Biochemist: The target is a SUKH-3 immunity protein from Lentzea, possibly just one domain of it: MSPRFSPDVEQRLRRAGWFPGREVDTEAWRVPLEEEGFVFPDVVVRFLREFNDLYLVHDGRGVDVGRQPVEFDPTLAVGEVDRFEAWGADVGRTIAPLGELERGMFFLGMDETGEIYLVSNWAARYGVGDAGLERLLLGYRGEELPQ

The starting binder is a 94-residue minibinder: DLAKEIFDLILEYIGDEDDFDYKILAAIRDNPDDFPEKVIAWKIIRILYNFGQEMKDDEDAIELALEAFEYFGNYFPGYREDFEITEEYIKELR

Computed backbone of the complex, before any changes:
Amino acid sequence: MSPRFSPDVEQRLRRAGWFPGREVDTEAWRVPLEEEGFVFPDVVVRFLREFNDLYLVHDGRGVDVGRQPVEFDPTLAVGEVDRFEAWGADVGRTIAPLGELERGMFFLGMDETGEIYLVSNWAARYGVGDAGLERLLLGYRGEELPQ
Amino acid sequence: DLAKEIFDLILEYIGDEDDFDYKILAAIRDNPDDFPEKVIAWKIIRILYNFGQEMKDDEDAIELALEAFEYFGNYFPGYREDFEITEEYIKELR
């Protein structure tokens, strides 16, 4: 038996307003961002349909690093198409924005396979889908990508 | 105005027009109305953090970053705590 999330992560998600089967609007953010030049793979749209508009306010020790607030809001990446395109090209993927980590210090992204990324002037990856989200929220250090 | 002067000084320190932070800070300076207020505040916080990390050995650049954190924390009072928390990271580099 394999629950989606550990009890700790599930509790944090529920405190932020998540529940199984949650669905929120996707067109209000997706249409303007696509007009700017972002490409949103289907898996990213499905992820944000479930998790967008959540703000996880937490702190304390994580596995590798301190747990920082996570905000799912792809519109925080307005103007950043070049950054996401450059990292996408480096790894051979299409990376779309999910939101931000640590009160705006880092962007969060997801590619067409569901891999979750931290995106800045450098990039790191956390893993695919629920497992990647679990690692992010537990405070793992992402696997830094080559420059 | 003082916001523009601070942006111009930071852009001069970065120097590289192909730098992602350079491009987005210049876009905010030139066309702030293209961005929601929250987006501007978060981008400034991130850019100041990156700037402070890159310039940690340049005392004048660090003082500029600290001045900018205080200025923009007052300019965006709804985000003041976020500016203050991030500023502390930069103060610890000294």
């Amino acid at each position: 038996m394999s629950p989606r999330f550990s009890p700790d992560v599930e509790q944090r998600l529920r405190r932020a307003g998540w529940f199984p089967g949650r669905e929120v609007d996707t067109e209000a953010w997706r249409v303007p961002l696509e007009e700017e030049g972002f490409v949103f793979p289907d898996v990213v749209v499905r992820f944000l349909r479930e998790f967008n508009d959540l703000y996880l306010v937490h702190d304390g020790r994580g596995v590798d690093v301190g747990r920082q607030p996570v905000e799912f809001d792809p519109t925080l990446a307005v103007g950043e198409v070049d950054r996401f395109e450059a990292w996408g090209a480096d790894v051979g993927r299409t990376i779309a924005p999910l939101g931000e980590l640590e009160r705006g210090m880092f962007f969060l992204g997801m590619d067409e396979t569901g891999e979750i990324y931290l995106v800045s002037n450098w990039a790191a990856r956390y893993g695919v889908g629920d497992a990647g989200l679990e690692r992010l929220l537990l405070g793992y250090r992402g696997e830094e990508l080559p420059q | 105005d003082l916001a523009k002067e601070i942006f111009d000084l930071i852009l001069e320190y970065i120097g590289d027009e192909d730098d992602f932070d350079y491009k987005i800070l210049a876009a905010i300076r030139d066309n702030p109305d293209d961005f929601p207020e929250k987006v501007i505040a978060w981008k400034i916080i991130r850019i100041l953090y990156n700037f402070g990390q890159e310039m940690k050995d340049d005392e004048d650049a660090i003082e500029l970053a600290l001045e900018a954190f205080e200025y923009f924390g007052n300019y965006f009072p709804g985000y003041r705590e976020d500016f203050e928390i991030t500023e502390e990271y930069i103060k610890e580099l000294r």

Where do they meet?

Structural biologist: The binder's helices 2, 3 and 5 cover a mixed site. The target offers acidic E71, E80, D82 and E100, basic R83 and R103, and nonpolar L76, V78, M105, F106 and F107. All structures and binding effects here come from computation, not measurement.

Biochemist: The first step is F20->E + W42->K. Binder F20 rests on target D82, R83 and A86, and W42 on target L76, R103 and G104. Is this bad news for binding?

Structural biologist: Neither good nor bad, by prediction, so the starting design remains our template. K42 forms a salt bridge with target E71 and a hydrogen bond to the R103 backbone, while E20 sits near the like-charged target D82. A gain and a penalty may cancel.

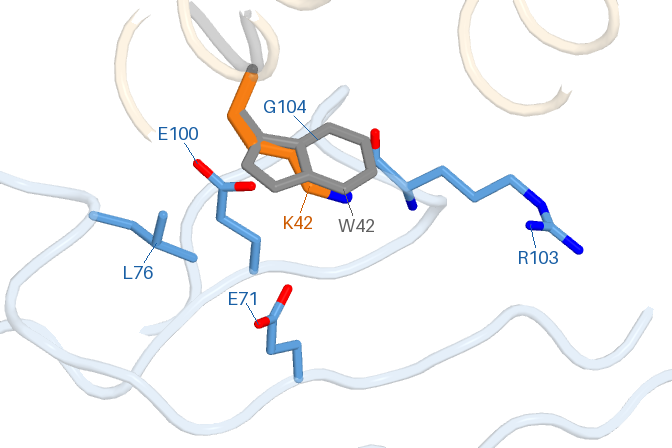
W42->K near target E71, L76 and R103, with the old side chain gray, the new one orange and target residues blue. Only one of the repeated predictions is pictured each time, with dashes for its possible hydrogen bonds; only those that persist from model to model count as bonds in the text.

Biochemist: Binder D21 pairs with target R83, and Y49 lies against target M105 and F106. Would D21->T + Y49->L tighten or loosen the grip?

Structural biologist: The prediction is a far looser grip, with no reliable binding arrangement. Threonine lacks the charge and leucine the broad ring, and either loss could be responsible.

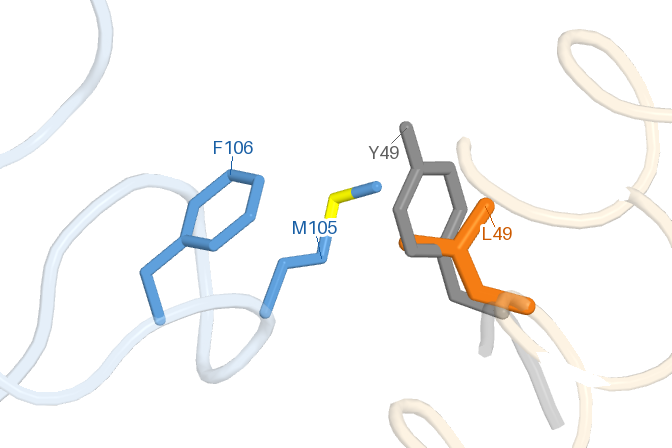
Y49->L by target M105 and F106, with the variant overlaid on the earlier design's pose.

Biochemist: Binder A27, in helix 2, has no lasting contact with the target. True or false: A27->K would boost affinity.

Structural biologist: True, predicted affinity goes up, and this becomes the template. Lysine reaches the backbone of target G79 and donates a hydrogen bond. Its charge may also suit the acidic surroundings, though contacts shift elsewhere too.

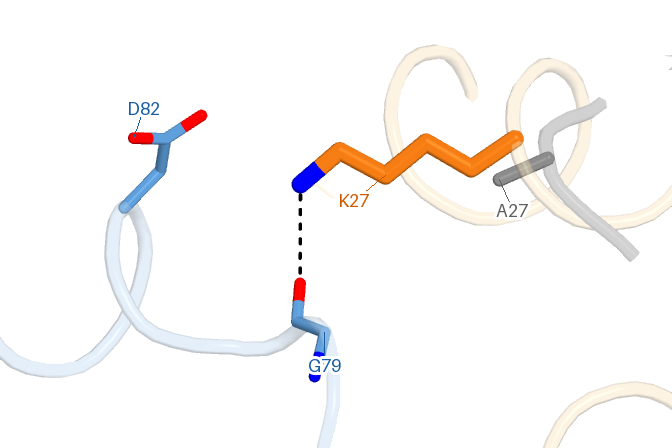
A27->K beside target G79 and D82.

Biochemist: Binder E84, in helix 5, makes no steady target contact. Would E84->D be worth keeping?

Structural biologist: Not especially; predicted binding barely changes, so the template stands. Aspartate keeps the charge and likewise stays clear of the target.

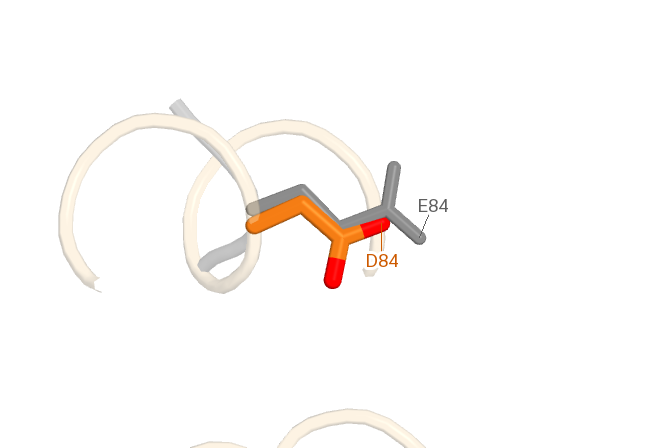
E84->D, with no target residue close enough to draw.

Biochemist: Binder K23 forms a salt bridge with target D82, and D34, in a loop, grazes target V78. Is K23->Y + D34->Q a gain-of-binding variant?

Structural biologist: No, it is predicted to lose binding heavily, and its placement becomes uncertain. Tyrosine cannot replace lysine's charge, which I suspect matters more than the marginal loop contact.

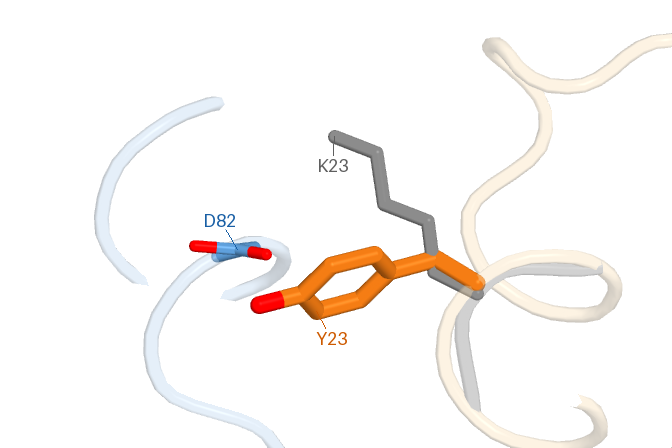
K23->Y near target D82, with the variant overlaid on the earlier design's pose.

Biochemist: Next is D21->M + K38->H + R46->Y. Binder D21 engages target R83 and N121, and K38 target E71 and L76. R46 pairs with target E100, bonds to the G104 backbone and lies on M105 and F107. Is this variant worse at binding than the template?

Structural biologist: Yes, far worse in the prediction, with no trustworthy docking. Each mutation removes a charge that had a partner on the target, so the damage may be shared.

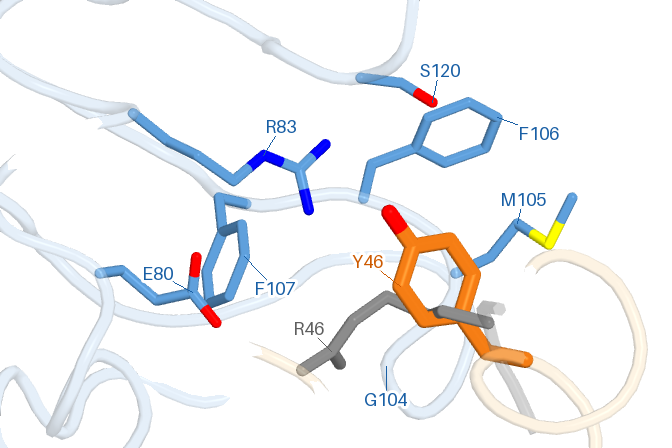
R46->Y among target E80, G104, M105 and F107.

Biochemist: Binder I24 touches target G79 and E80, while W42 covers target R103, G104 and M105 and bonds to the R103 backbone. Is I24->M + W42->R bad news?

Structural biologist: No, the prediction is good news, and both enter the template. M24 keeps the same neighbours. R42 forms salt bridges with both target E71 and E100, and binder K38 picks up target D73, although K27 loses its hydrogen bond. Arginine's broad charged tip plausibly suits this acidic patch, but methionine may contribute.

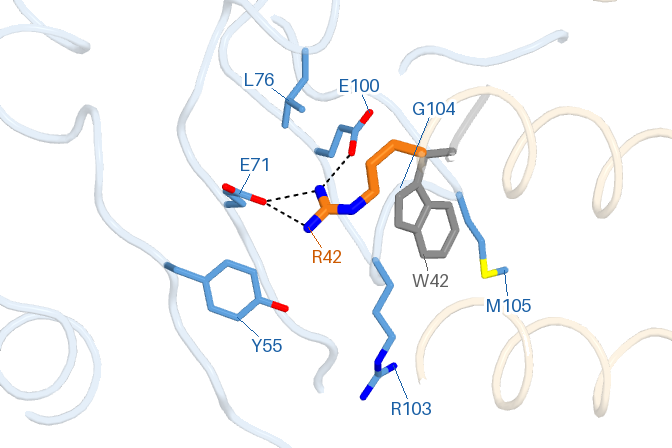
W42->R among target E71, E100 and R103.

Biochemist: Binder R46 now pairs with target E80 and lies on M105 and F107, close to the like-charged R83. Binder D82 pairs with target R103. Would R46->L + D82->R tighten or loosen the grip?

Structural biologist: Loosen it greatly, the model says. L46 retains only target M105. Binder R82 bonds to the R103 backbone but puts one positive charge beside another. Losing the salt bridges probably outweighs any relief near R83.

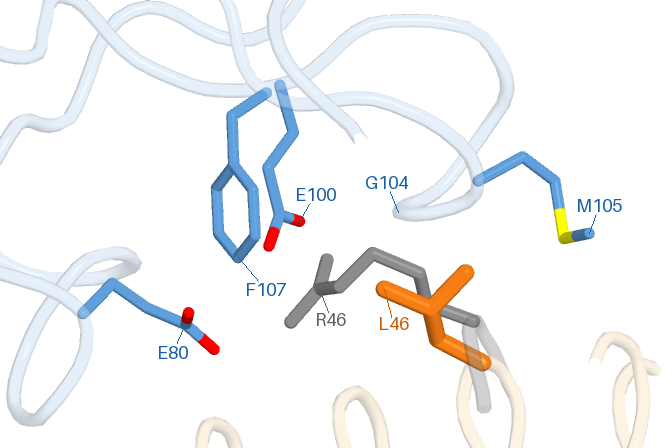
R46->L near target E80, M105 and F107.

Biochemist: Binder R42 spans target E71 and E100, and N50 only brushes target S120 and N121. True or false: R42->M + N50->Y would boost affinity.

Structural biologist: False; predicted affinity drops sharply. Y50 hydrogen bonds to target S120 and the M105 backbone, but M42 merely skims R103 and G104. The acidic patch probably misses arginine, although tyrosine's bulk could also hurt, since binder Y49 comes off target F106.

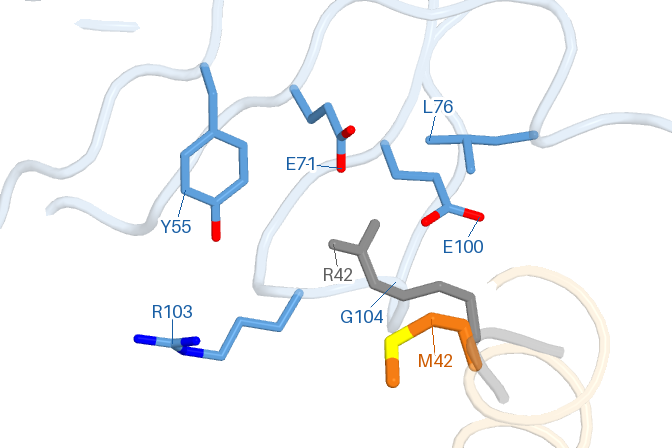
R42->M near target E71, E100, R103 and G104.

Biochemist: Binder I45, in helix 3, grazes target R103, and L66, in helix 4, has no steady contact. Would I45->V + L66->I be worth keeping?

Structural biologist: Yes, predicted binding improves, giving a new template. V45 only brushes target R103, G104 and M105, and I66 still makes no steady contact, so their own contacts don't explain it. Binder E81 gains a salt bridge with R103, perhaps because the helices settle differently.

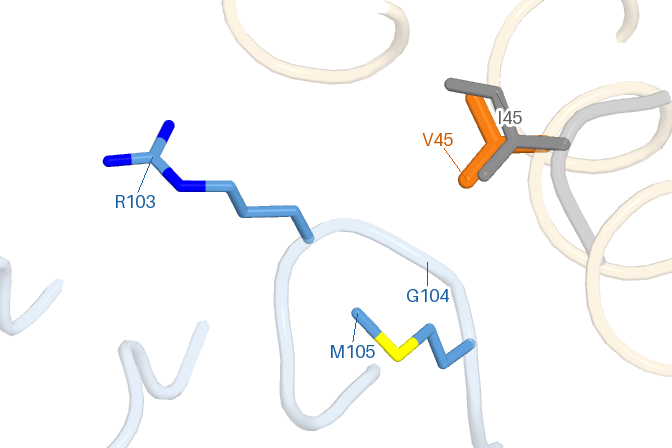
I45->V beside target R103, G104 and M105.

Biochemist: Binder F20 covers target D82, R83 and A86, K23 pairs with that same D82, and Y49 rests on target M105 and F106. Does F20->E + K23->R + Y49->G count as a gain of binding?

Structural biologist: No, it is a large predicted loss. E20 hardly reaches target R83, and neither R23 nor G49 holds a contact. Glycine removes a packing surface and may weaken helix 3. F20->E was tolerated alongside W42->K, so I suspect the other two more, without being able to separate them.

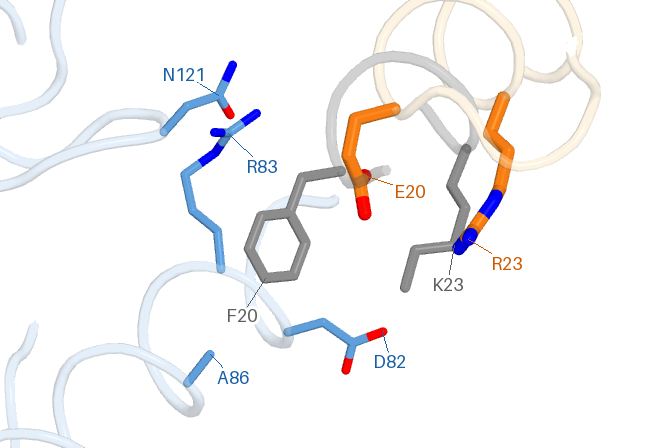
F20->E + K23->R near target D82, R83 and A86.

Biochemist: Binder D21 holds target R83 and N121, and R46 contacts target E80, M105 and F107. Is D21->V + R46->V worse at binding than the template?

Structural biologist: Yes, much worse as modelled. V21 scarcely meets R83, and V46 touches G104 and M105 but no longer E80 or F107. Valine offers neither charge nor reach, and its branching is unfavorable in helices, so both mutations are suspects.

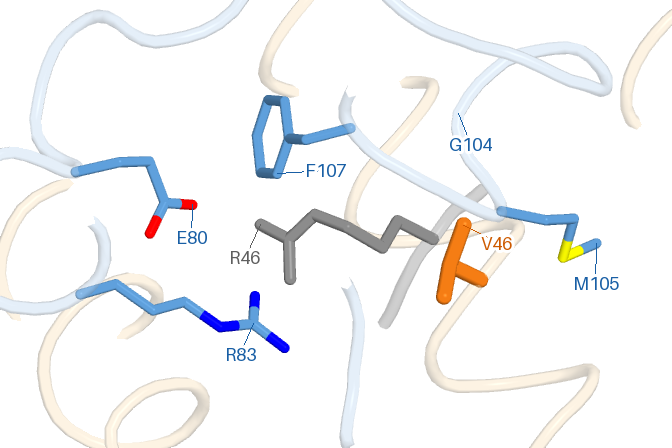
R46->V near target E80, G104, M105 and F107.

Biochemist: Binder D18 sits in a loop without steady contact. In helix 5, I85 leans on target R103 and T86 on target M105. Is D18->E + I85->V + T86->A bad news?

Structural biologist: No, good news for predicted binding, and the template takes all three. E18 stays off the target, while V85 and A86 keep their partners. Binder R46 regains target E100 and the G104 backbone, and Y89 settles against target E102. Smaller side chains may let helix 5 fit better, though no mutation is tested alone.

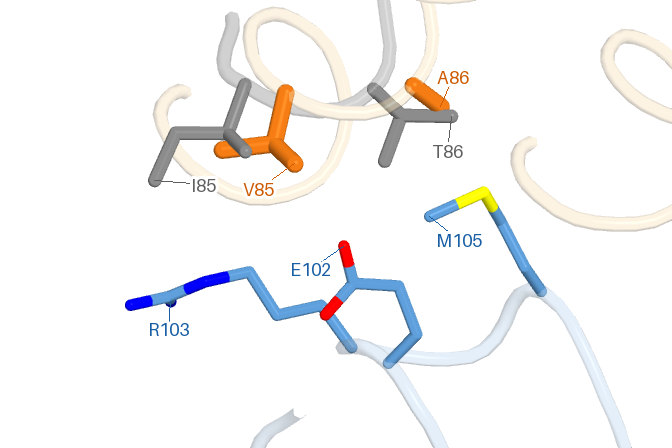
I85->V + T86->A facing target E102, R103 and M105.

Biochemist: Binder K23 pairs with target D82, V45 skims target R103, G104 and M105, and the binder's own D82 pairs with R103. Would K23->Q + V45->N + D82->E tighten or loosen the grip?

Structural biologist: It is expected to loosen it a great deal. Q23 barely reaches its former partner, and N45 just brushes M105. E82 still touches R103 but loses the salt bridge despite keeping its charge, so length may matter. Polar asparagine could also disturb the binder's packing.

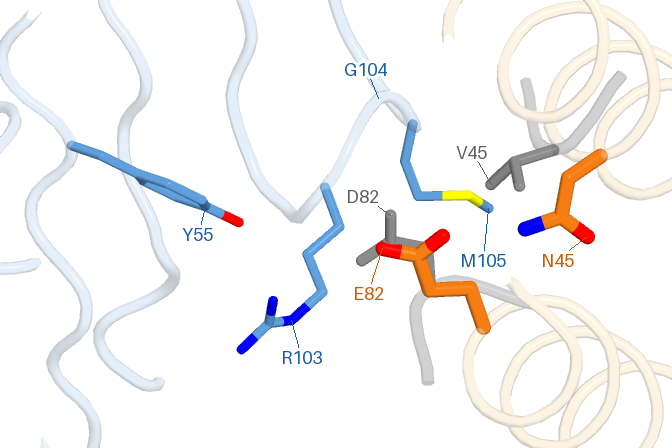
D82->E + V45->N near target R103, G104 and M105.

Biochemist: Binder R42 pairs with target E71 and E100 and lies against R103. True or false: R42->P would boost affinity.

Structural biologist: False; computed affinity falls steeply. P42 only grazes target E100 and G104, and binder V39 leaves target L76. Proline gives up the salt bridges and probably distorts helix 3, so this tests more than charge.

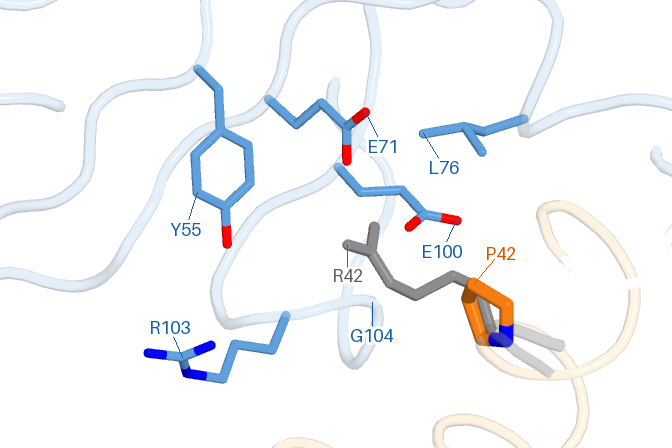
R42->P near target E71, E100 and G104.

Biochemist: Which design is best overall?

Structural biologist: The one carrying D18->E + I24->M + A27->K + W42->R + I45->V + L66->I + I85->V + T86->A. It is predicted to bind far better than the start, with a confidently modelled interface: DLAKEIFDLILEYIGDEEDFDYKMLAKIRDNPDDFPEKVIARKIVRILYNFGQEMKDDEDAIELAIEAFEYFGNYFPGYREDFEVAEEYIKELR

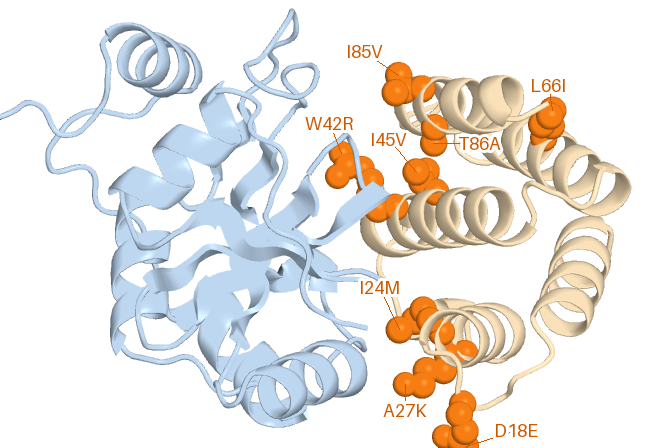
The final complex, with the target pale blue, the binder pale orange and side chains that differ from the start as orange spheres.

Biochemist: So what does this target want from a binder?

Structural biologist: The predictions favor long, positive side chains on helix 3: K38 for target E71 and D73, R42 for E71 and E100, K43 for E80, and R46 for E100 and the M105 and F107 surface. They also favor D21 opposite target R83, K23 opposite target D82, and the binder's E81 and D82 around target R103.

Among those charges, binder F35 and V39 cover target V78 and L76, and aromatic Y49 covers M105 and F106. Small nonpolar residues appear to suit binder positions 45, 85 and 86. Lysine at 27 helps predicted binding when introduced, though its hydrogen bond does not persist.

The predictions argue against proline at 42, stripping the paired charges, or shrinking Y49. Even charge-preserving swaps at binder 23 and 82 lose their salt bridges. Most of these mutations come in combination, so the overall pattern is firmer than the verdict on any one position.